Reading an antibody interface with a DUF2007 domain-containing protein

The starting design is an antibody Fv, made of a heavy chain (HC) and a light chain (LC) variable domain, and modelling cannot say with confidence how it sits on its target, a DUF2007 domain-containing protein. Every structure and outcome here is computed, and none comes from an experiment.

Target: MALLRVFEGGAILALRLKEMIESEGVSVIVKDDIQSAIWGGYGTSDLAVELYIHEDDYGFVADTIDEFNNSLDT

Starting design: VH: QVQLVQSGAEVKKPGASVKVSCKASGYTFTKSFMNWVRQAPGQGLEWMGEISAKAGIAYYDEKFQGRVTMTRDTSISTAYMELSRLRSDDTAVYYCARAKLVPDPSFDYWGQGTTVTVSS VL: DIQMTQSPSFLSASVGDRVTITCRASQSVKGYAAWYQQKPEKAPKRLIYKLSNLSSGVPSRFSGSGSGTEFTLTISSLQPEDFATYYCQQYLDDQYTFGQGTKLEIK

This is the structural model for those sequences.
């Protein structure tokens, strides 16, 4: 089971990408050192949230991830 | 054309609850987040929380945790905010505001506001 | 938590003036900042998102610039309809945080 990191950043943006990916039917894994604080309504740092997907799911959401990253526009 | 239409003004006594609705039209409701922001008379804007219209999962500012409940009904494109155990300092105008997934999660459209007055 | 402080809190200016409102954040917001205009008894209206992007339908006399800890809203030639209260907002972390507001009034 290989995991691919698809995001690192703040919780507001992380939640947006997580929901976009989940809308395609792909499960998103949040790194455990942040998940309980964020989804309990608290963030721990300005680099706190990392999102992962199973490597086998990348093809289903590659366009979605590209669209998200393009919207951030540096 | 995007519109957010909120329920009418409410007068409440301390200890009561209020539930404000926000009906969305002109866009795909489930592709957005609904935020609730309040403004006490003569004061600034105070974010209360947001709800995913698709997932129905809400995130609250810690100031309101335990007193606020945010829900939505996707069949009628409507978001709700309920604030319980009201106090006089909860007197404010309550706004709903849309945040999109893309291109930006700031608030591009706002409801007209709902005045809630809490008085004995 | 990221604190947001606007300056000035109150500004008196004349039609045609160039005005600048500054927002300072307690830590970098990395470009995730917006500006809102609110007229009395009206809902806020977004002017700027992502520091410098003009929202649809907003006149080009409004502009945003700056960095992750200090950023500004500029009105290049003040019009009568611009007298309002202005708020900055950050959305980098797990909360939306507004500045305390800047009331812009006619001199």
């Amino acid at each position: 089971m290989a995991l691919l990191r698809v995001f690192e950043g703040g919780a507001i943006l992380a939640l947006r990408l997580k929901e976009m990916i989940e809308s395609e039917g792909v499960s998103v894994i949040v790194k455990d050192d942040i998940q309980s604080a964020i989804w309990g309504g608290y963030g721990t740092s300005d680099l706190a949230v990392e999102l992962y997907i199973h490597e086998d799911d990348y093809g289903f959401v590659a366009d979605t991830i590209d669209e998200f990253n393009n919207s951030l526009d540096t | 054309q995007v519109q957010l239409v909120q329920s009418g003004a409410e007068v409440k006594k301390p200890g009561a609850s209020v539930k404000v609705s926000c009906k969305a039209s002109g866009y795909t409701f489930t592709k957005s987040f609904m935020n609730w922001v309040r403004q006490a008379p003569g004061q600034g804007l105070e974010w209360m929380g947001e709800i995913s219209a698709k997932a129905g999962i809400a995130y609250y500012d810690e100031k309101f945790q335990g007193r606020v409940t945010m829900t939505r009904d996707t069949s009628i494109s409507t978001a709700y905010m309920e604030l319980s155990r009201l106090r006089s300092d909860d007197t404010a105008v309550y706004y709903c505001a849309r945040a999109k997934l893309v291109p930006d999660p700031s608030f591009d459209y706002w409801g007209q506001g709902t005045t809630v007055t809490v008085s004995s | 938590d990221i604190q947001m402080t606007q300056s000035p809190s109150f500004l008196s200016a004349s039609v045609g003036d160039r005005v600048t409102i500054t927002c300072r954040a307690s830590q970098s917001v990395k470009g995730y900042a917006a500006w809102y205009q609110q007229k009395p008894e009206k809902a806020p209206k977004r002017l700027i998102y992502k520091l410098s992007n003009l929202s649809s339908g907003v006149p080009s006399r409004f502009s945003g610039s700056g960095s992750g800890t200090e950023f500004t809203l500029t009105i290049s030639s003040l019009q009568p309809e611009d007298f309002a209260t202005y708020y900055c907002q950050q959305y980098l972390d797990d909360q939306y945080t507004f500045g305390q507001g800047t009331k812009l009034e006619i001199k």

Numbering runs sequentially along each chain, without an antibody scheme. Each candidate is built on the reference, the best design so far, and compared with it.

1. Q: With the starting pose uncertain, HC Val102 and LC Tyr32 have no assignable contacts. Would HC V102S + LC Y32F bind less well than the starting design? A: No, it is predicted to bind far better, and becomes the reference. LC Phe32 rests against target Leu13 and Leu72, while HC Ser102, in CDR-H3, grazes target Arg16 and Met20. A ring without a hydroxyl plausibly suits the two leucines, but either mutation could be responsible.

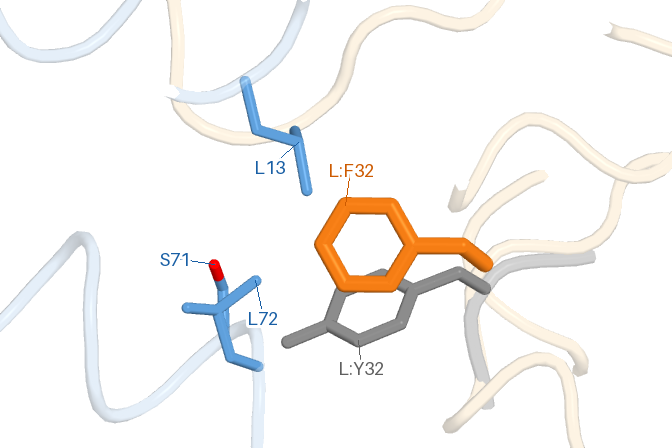
LC Y32F near target Leu13, Ser71 and Leu72, with the old binder laid onto the new pose (old side chain gray, new orange, target blue). Only one of the repeated predictions is pictured each time, with dashes for its possible hydrogen bonds; only those that persist from model to model count as bonds in the text.

2. Q: HC Ala55, in CDR-H2, just brushes target Glu19. Is HC A55S harmful or helpful? A: Neither, by prediction, so the reference stands. Serine hydrogen-bonds to Glu19, perhaps gaining no more than it gives up in bonds to water.

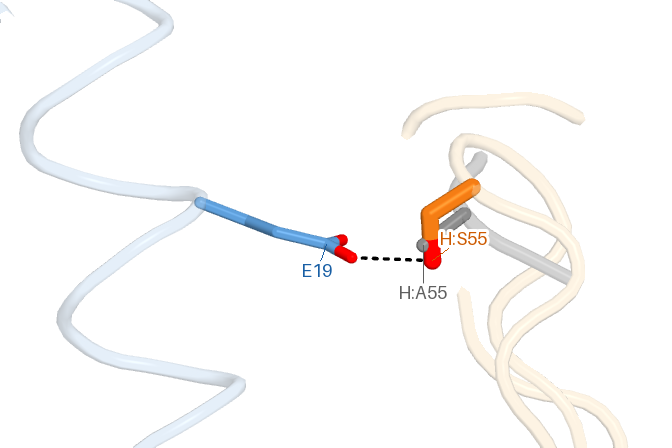
HC A55S beside target Glu19.

3. Q: HC Ser52 hydrogen-bonds to target Glu19, and HC Ala99 lightly touches target Arg16. Does HC S52K + A99R bind more tightly than the reference? A: No, far less tightly in the model. No reliable pose remains. Two long, positive side chains may crowd places where small ones fit.

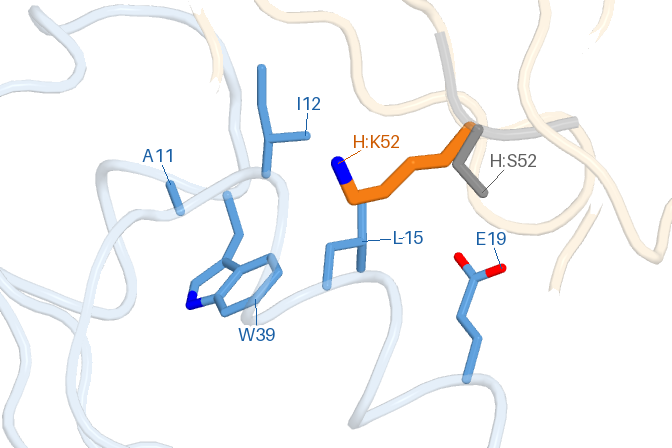
HC S52K laid onto the earlier pose, near target Leu15, Glu19 and Trp39.

4. Q: HC Ile57 lies against target Leu15 and Trp39. LC Asp94, in CDR-L3, contacts target Gly10, Ala11 and Ile12, hydrogen-bonding to the backbone of the last two. In deciding what to keep, should we expect HC I57F + LC D94Y to bind worse? A: Yes, predicted binding is far worse, and the pose becomes uncertain. Aspartate probably caps the start of a target helix, a job tyrosine would do poorly, though the bulkier HC Phe57 may also contribute.

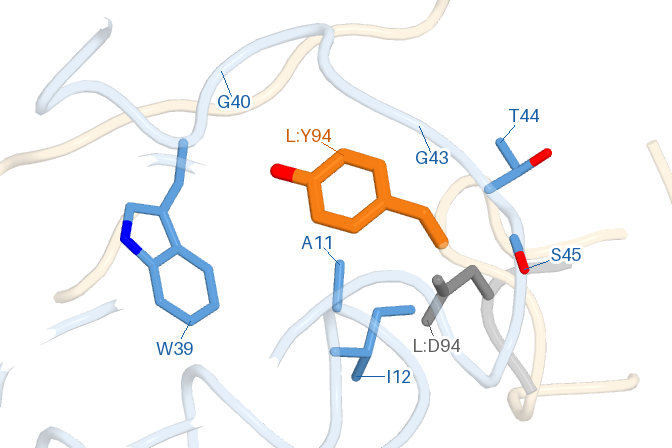
LC D94Y with target Ala11, Ile12, Trp39 and nearby loop residues.

5. Q: LC Lys50, in CDR-L2, hydrogen-bonds to the backbone of target Ser71. Imagine a candidate differing only by LC K50E. How would its affinity compare? A: Its computed affinity is lower. Glutamate also hydrogen-bonds to Ser71, but that residue lies near a helix end, where exposed carbonyls probably prefer a positive neighbour to a negative one.

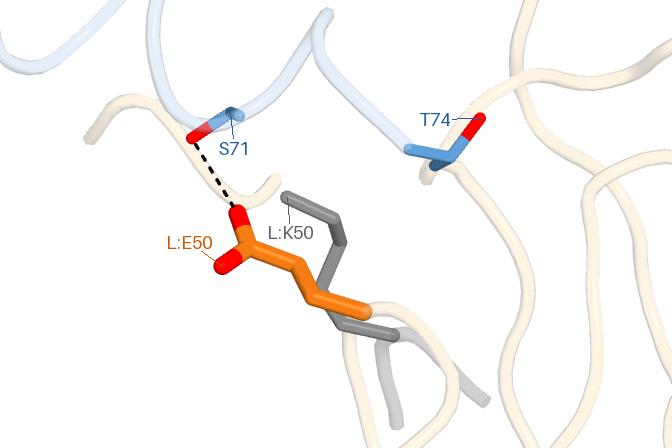
LC K50E near target Ser71 and Thr74.

6. Q: HC Phe33, in CDR-H1, covers target Leu15, Arg16 and Glu19, while HC Ile57 meets target Leu15 and Trp39. Does HC F33Q + I57M strengthen or weaken the complex? A: It weakens the modelled complex greatly, leaving no trustworthy placement. Losing the ring's broad contact with the helix is a likely cause, although methionine's share is unknown.

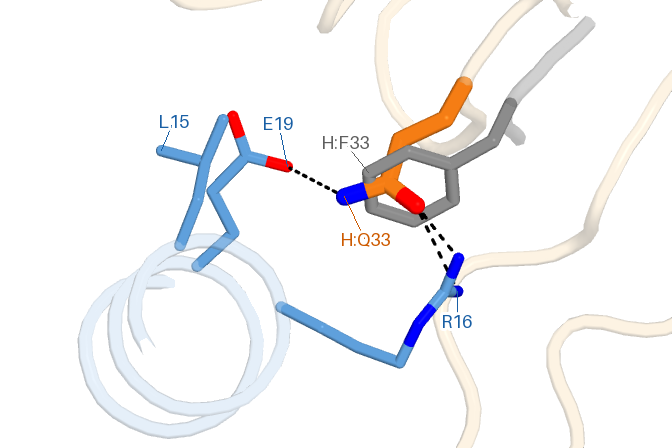
HC F33Q with target Leu15, Arg16 and Glu19.

7. Q: HC Ile57 touches target Leu15 and Trp39, and LC Asp94 holds the backbone of target Ala11 and Ile12. Would HC I57M + LC D94L bind less well? A: Yes, far less well by prediction, with no dependable pose. Leucine is roughly aspartate's shape but cannot accept its hydrogen bonds, which may matter alongside the change at HC 57.

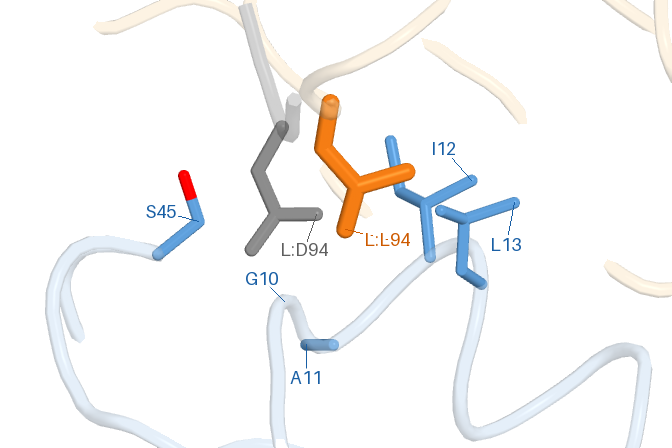
LC D94L laid onto the earlier pose, near target Gly10, Ala11 and Ile12.

8. Q: HC Ser52 bonds to target Glu19, and LC Tyr96 leans on target Ile12. Is HC S52E + LC Y96A harmful or helpful? A: Very harmful, the prediction suggests, and the binder can no longer be placed reliably. Glutamate probably repels Glu19, while alanine would leave Ile12 less covered.

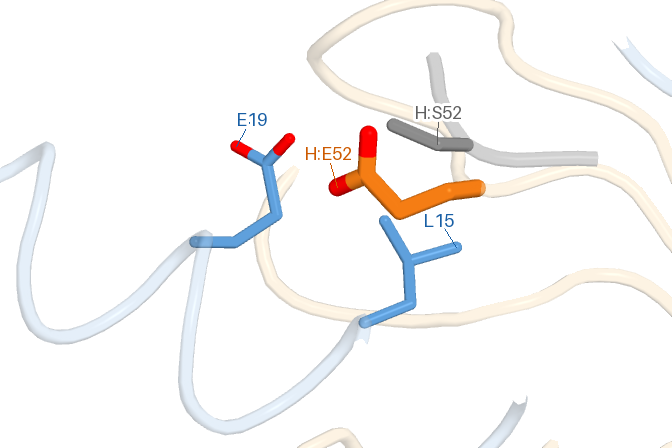
HC S52E near target Leu15 and Glu19.

9. Q: HC Ala55 skims target Glu19, and LC Asp94 bonds to the backbone of target Ala11 and Ile12. Does HC A55K + LC D94F bind more tightly? A: No, it is expected to bind far less tightly. HC Lys55 forms a salt bridge with target Glu22, and LC Phe94 touches Ala11 and Ile12 without the hydrogen bonds. The pose shifts: HC Trp47 loses target Ile12, and HC Lys54 loses Glu19 and its own bridge to Glu22. The new bridge thus seems only to replace an old one, while the backbone anchor is lost.

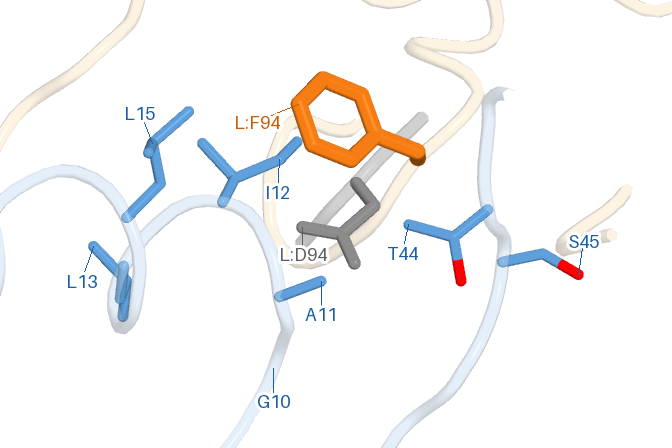
LC D94F with target Gly10, Ala11, Ile12 and their neighbours.

10. Q: HC Ala58 scarcely reaches target Gly41, and LC Tyr96 sits against target Ile12. Should HC A58F + LC Y96F bind worse than the reference? A: No, about the same in the model, so it is not kept. HC Phe58 meets target Gly40, and LC Phe96 retains Ile12, suggesting the ring matters more than the hydroxyl. HC Pro105 also gains Ile12, but HC Lys54 loses target Glu19 and Glu22, and LC Asp94 loses target Gly10. These changes may cancel.

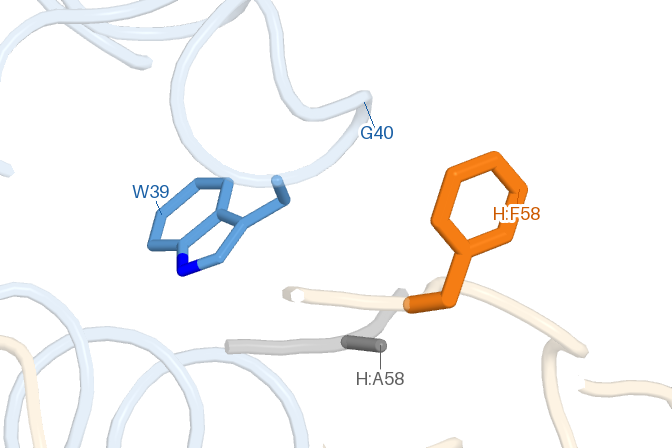
HC A58F beside target Trp39 and Gly40.

11. Q: LC Tyr91, in CDR-L3, makes no consistent target contact. Imagine changing only LC Y91L. How would affinity compare? A: Predicted affinity is higher, and this candidate becomes the reference. Leucine only grazes target Leu13. Elsewhere, the HC Lys100 backbone bonds to target Arg16, LC Lys30 meets target Leu72, and LC Gly31 bonds backbone to backbone with target Ser71, which LC Lys50 releases. The benefit seems indirect, perhaps from neighbouring loops settling around a smaller side chain.

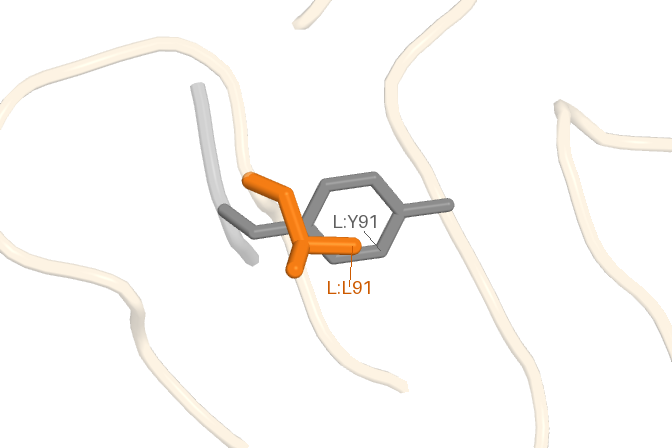
LC Y91L, with no target residue near enough to draw.

12. Q: HC Ala55 and LC Asp93 make only glancing contact with target Glu19 and Ile12, respectively. Does HC A55Y + LC D93K strengthen or weaken the complex? A: It is predicted to weaken it. HC Tyr55 spreads over target Leu15, Glu19 and Glu22, hydrogen-bonding to the last, while LC Lys93 finds no lasting partner. These contacts do not explain the decline.

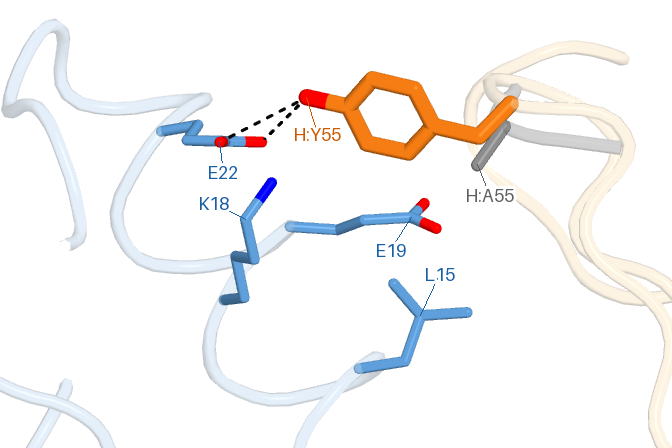
HC A55Y with target Leu15, Lys18, Glu19 and Glu22.

13. Q: HC Ala99, in CDR-H3, is just within reach of target Arg16. Does HC A99D bind more tightly? A: No, just as tightly by computation, and the reference stays. Aspartate forms a salt bridge with Arg16, LC Lys50 gains contact with target Ser71, and HC Pro105 loses target Leu13. The cost of stripping water from the charges may offset the bridge.

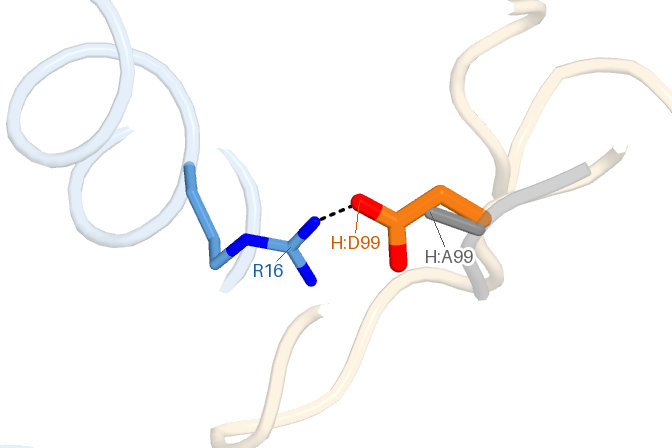
HC A99D beside target Arg16.

14. Q: LC Gly31 shares a backbone hydrogen bond with target Ser71, and LC Leu92 brushes target Leu13 and Leu72. Should we expect LC G31Y + L92Y to bind worse? A: No, predicted binding is about the same, and neither mutation is kept. LC Tyr31 preserves the bond and lies against target Ser71, Asp73 and Thr74, while LC Tyr92 meets Leu72. Extra contact with a possibly mobile chain end may be worth little.

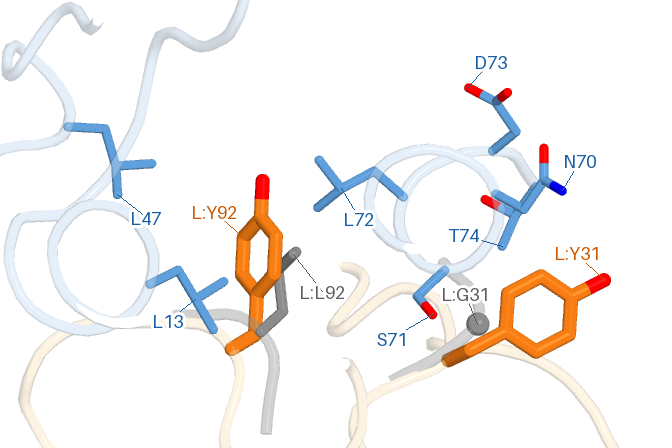
LC G31Y + L92Y near target Leu13 and Asn70 through Thr74.

15. Q: HC Phe33 spans target Leu15, Arg16 and Glu19, and HC Ile57 contacts target Leu15 and Trp39. Imagine HC F33G + I57V. How would its affinity compare? A: Modelled affinity is lower. HC Gly33 has no stable contact, and HC Val57 keeps only Leu15. HC Leu101 gains contact with Arg16, apparently too little to replace the lost nonpolar surface.

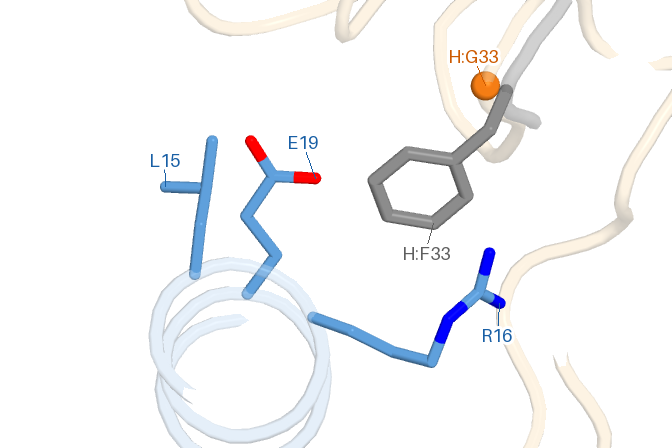
HC F33G with target Leu15, Arg16 and Glu19.

The best design overall is candidate 11, carrying HC V102S + LC Y32F + LC Y91L. It is predicted to bind far better than the start, with moderate confidence in its interface.

Final design: VH: QVQLVQSGAEVKKPGASVKVSCKASGYTFTKSFMNWVRQAPGQGLEWMGEISAKAGIAYYDEKFQGRVTMTRDTSISTAYMELSRLRSDDTAVYYCARAKLSPDPSFDYWGQGTTVTVSS VL: DIQMTQSPSFLSASVGDRVTITCRASQSVKGFAAWYQQKPEKAPKRLIYKLSNLSSGVPSRFSGSGSGTEFTLTISSLQPEDFATYYCQQLLDDQYTFGQGTKLEIK

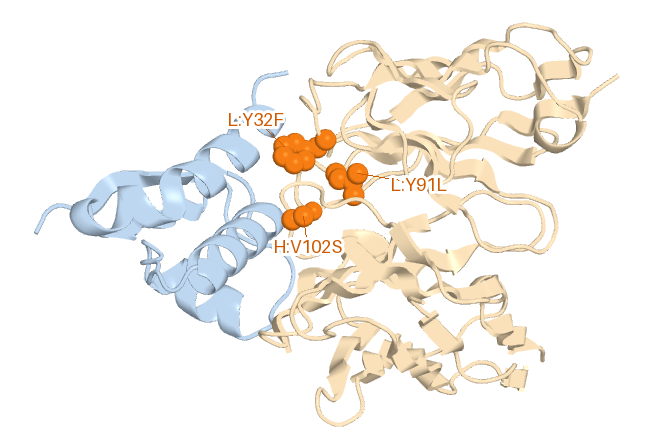
The whole final complex, with the target pale blue, the binder pale orange and side chains that differ from the start as orange spheres.

The predictions favor nonpolar cover for the target helix running from Ala11 through Met20. HC Phe33 and Ile57 share target Leu15, HC Trp47, HC Tyr59 and a ring at LC 96 surround target Ile12, and HC Leu101 and Pro103 meet target Met20. Phenylalanine at LC 32 links target Leu13 to Leu72, and is favored together with serine at HC 102, whose backbone bonds to target Arg16. Leucine is preferred to tyrosine at LC 91.

The favored polar partners are aspartate at LC 94 for the backbone of target Ala11 and Ile12, a small hydroxyl at HC 52 for target Glu19, and lysine at HC 54 for target Glu22. The predictions argue against glutamate at LC 50. They also discourage long charged residues at HC 52, hydrophobic or aromatic ones at LC 94, and replacing HC Phe33 or Ile57, although that evidence comes entirely from paired mutations. Added contacts at HC 55, HC 58, HC 99 or LC 31 bring no predicted gain in these candidates, so preserving the central fit appears to matter more than enlarging it.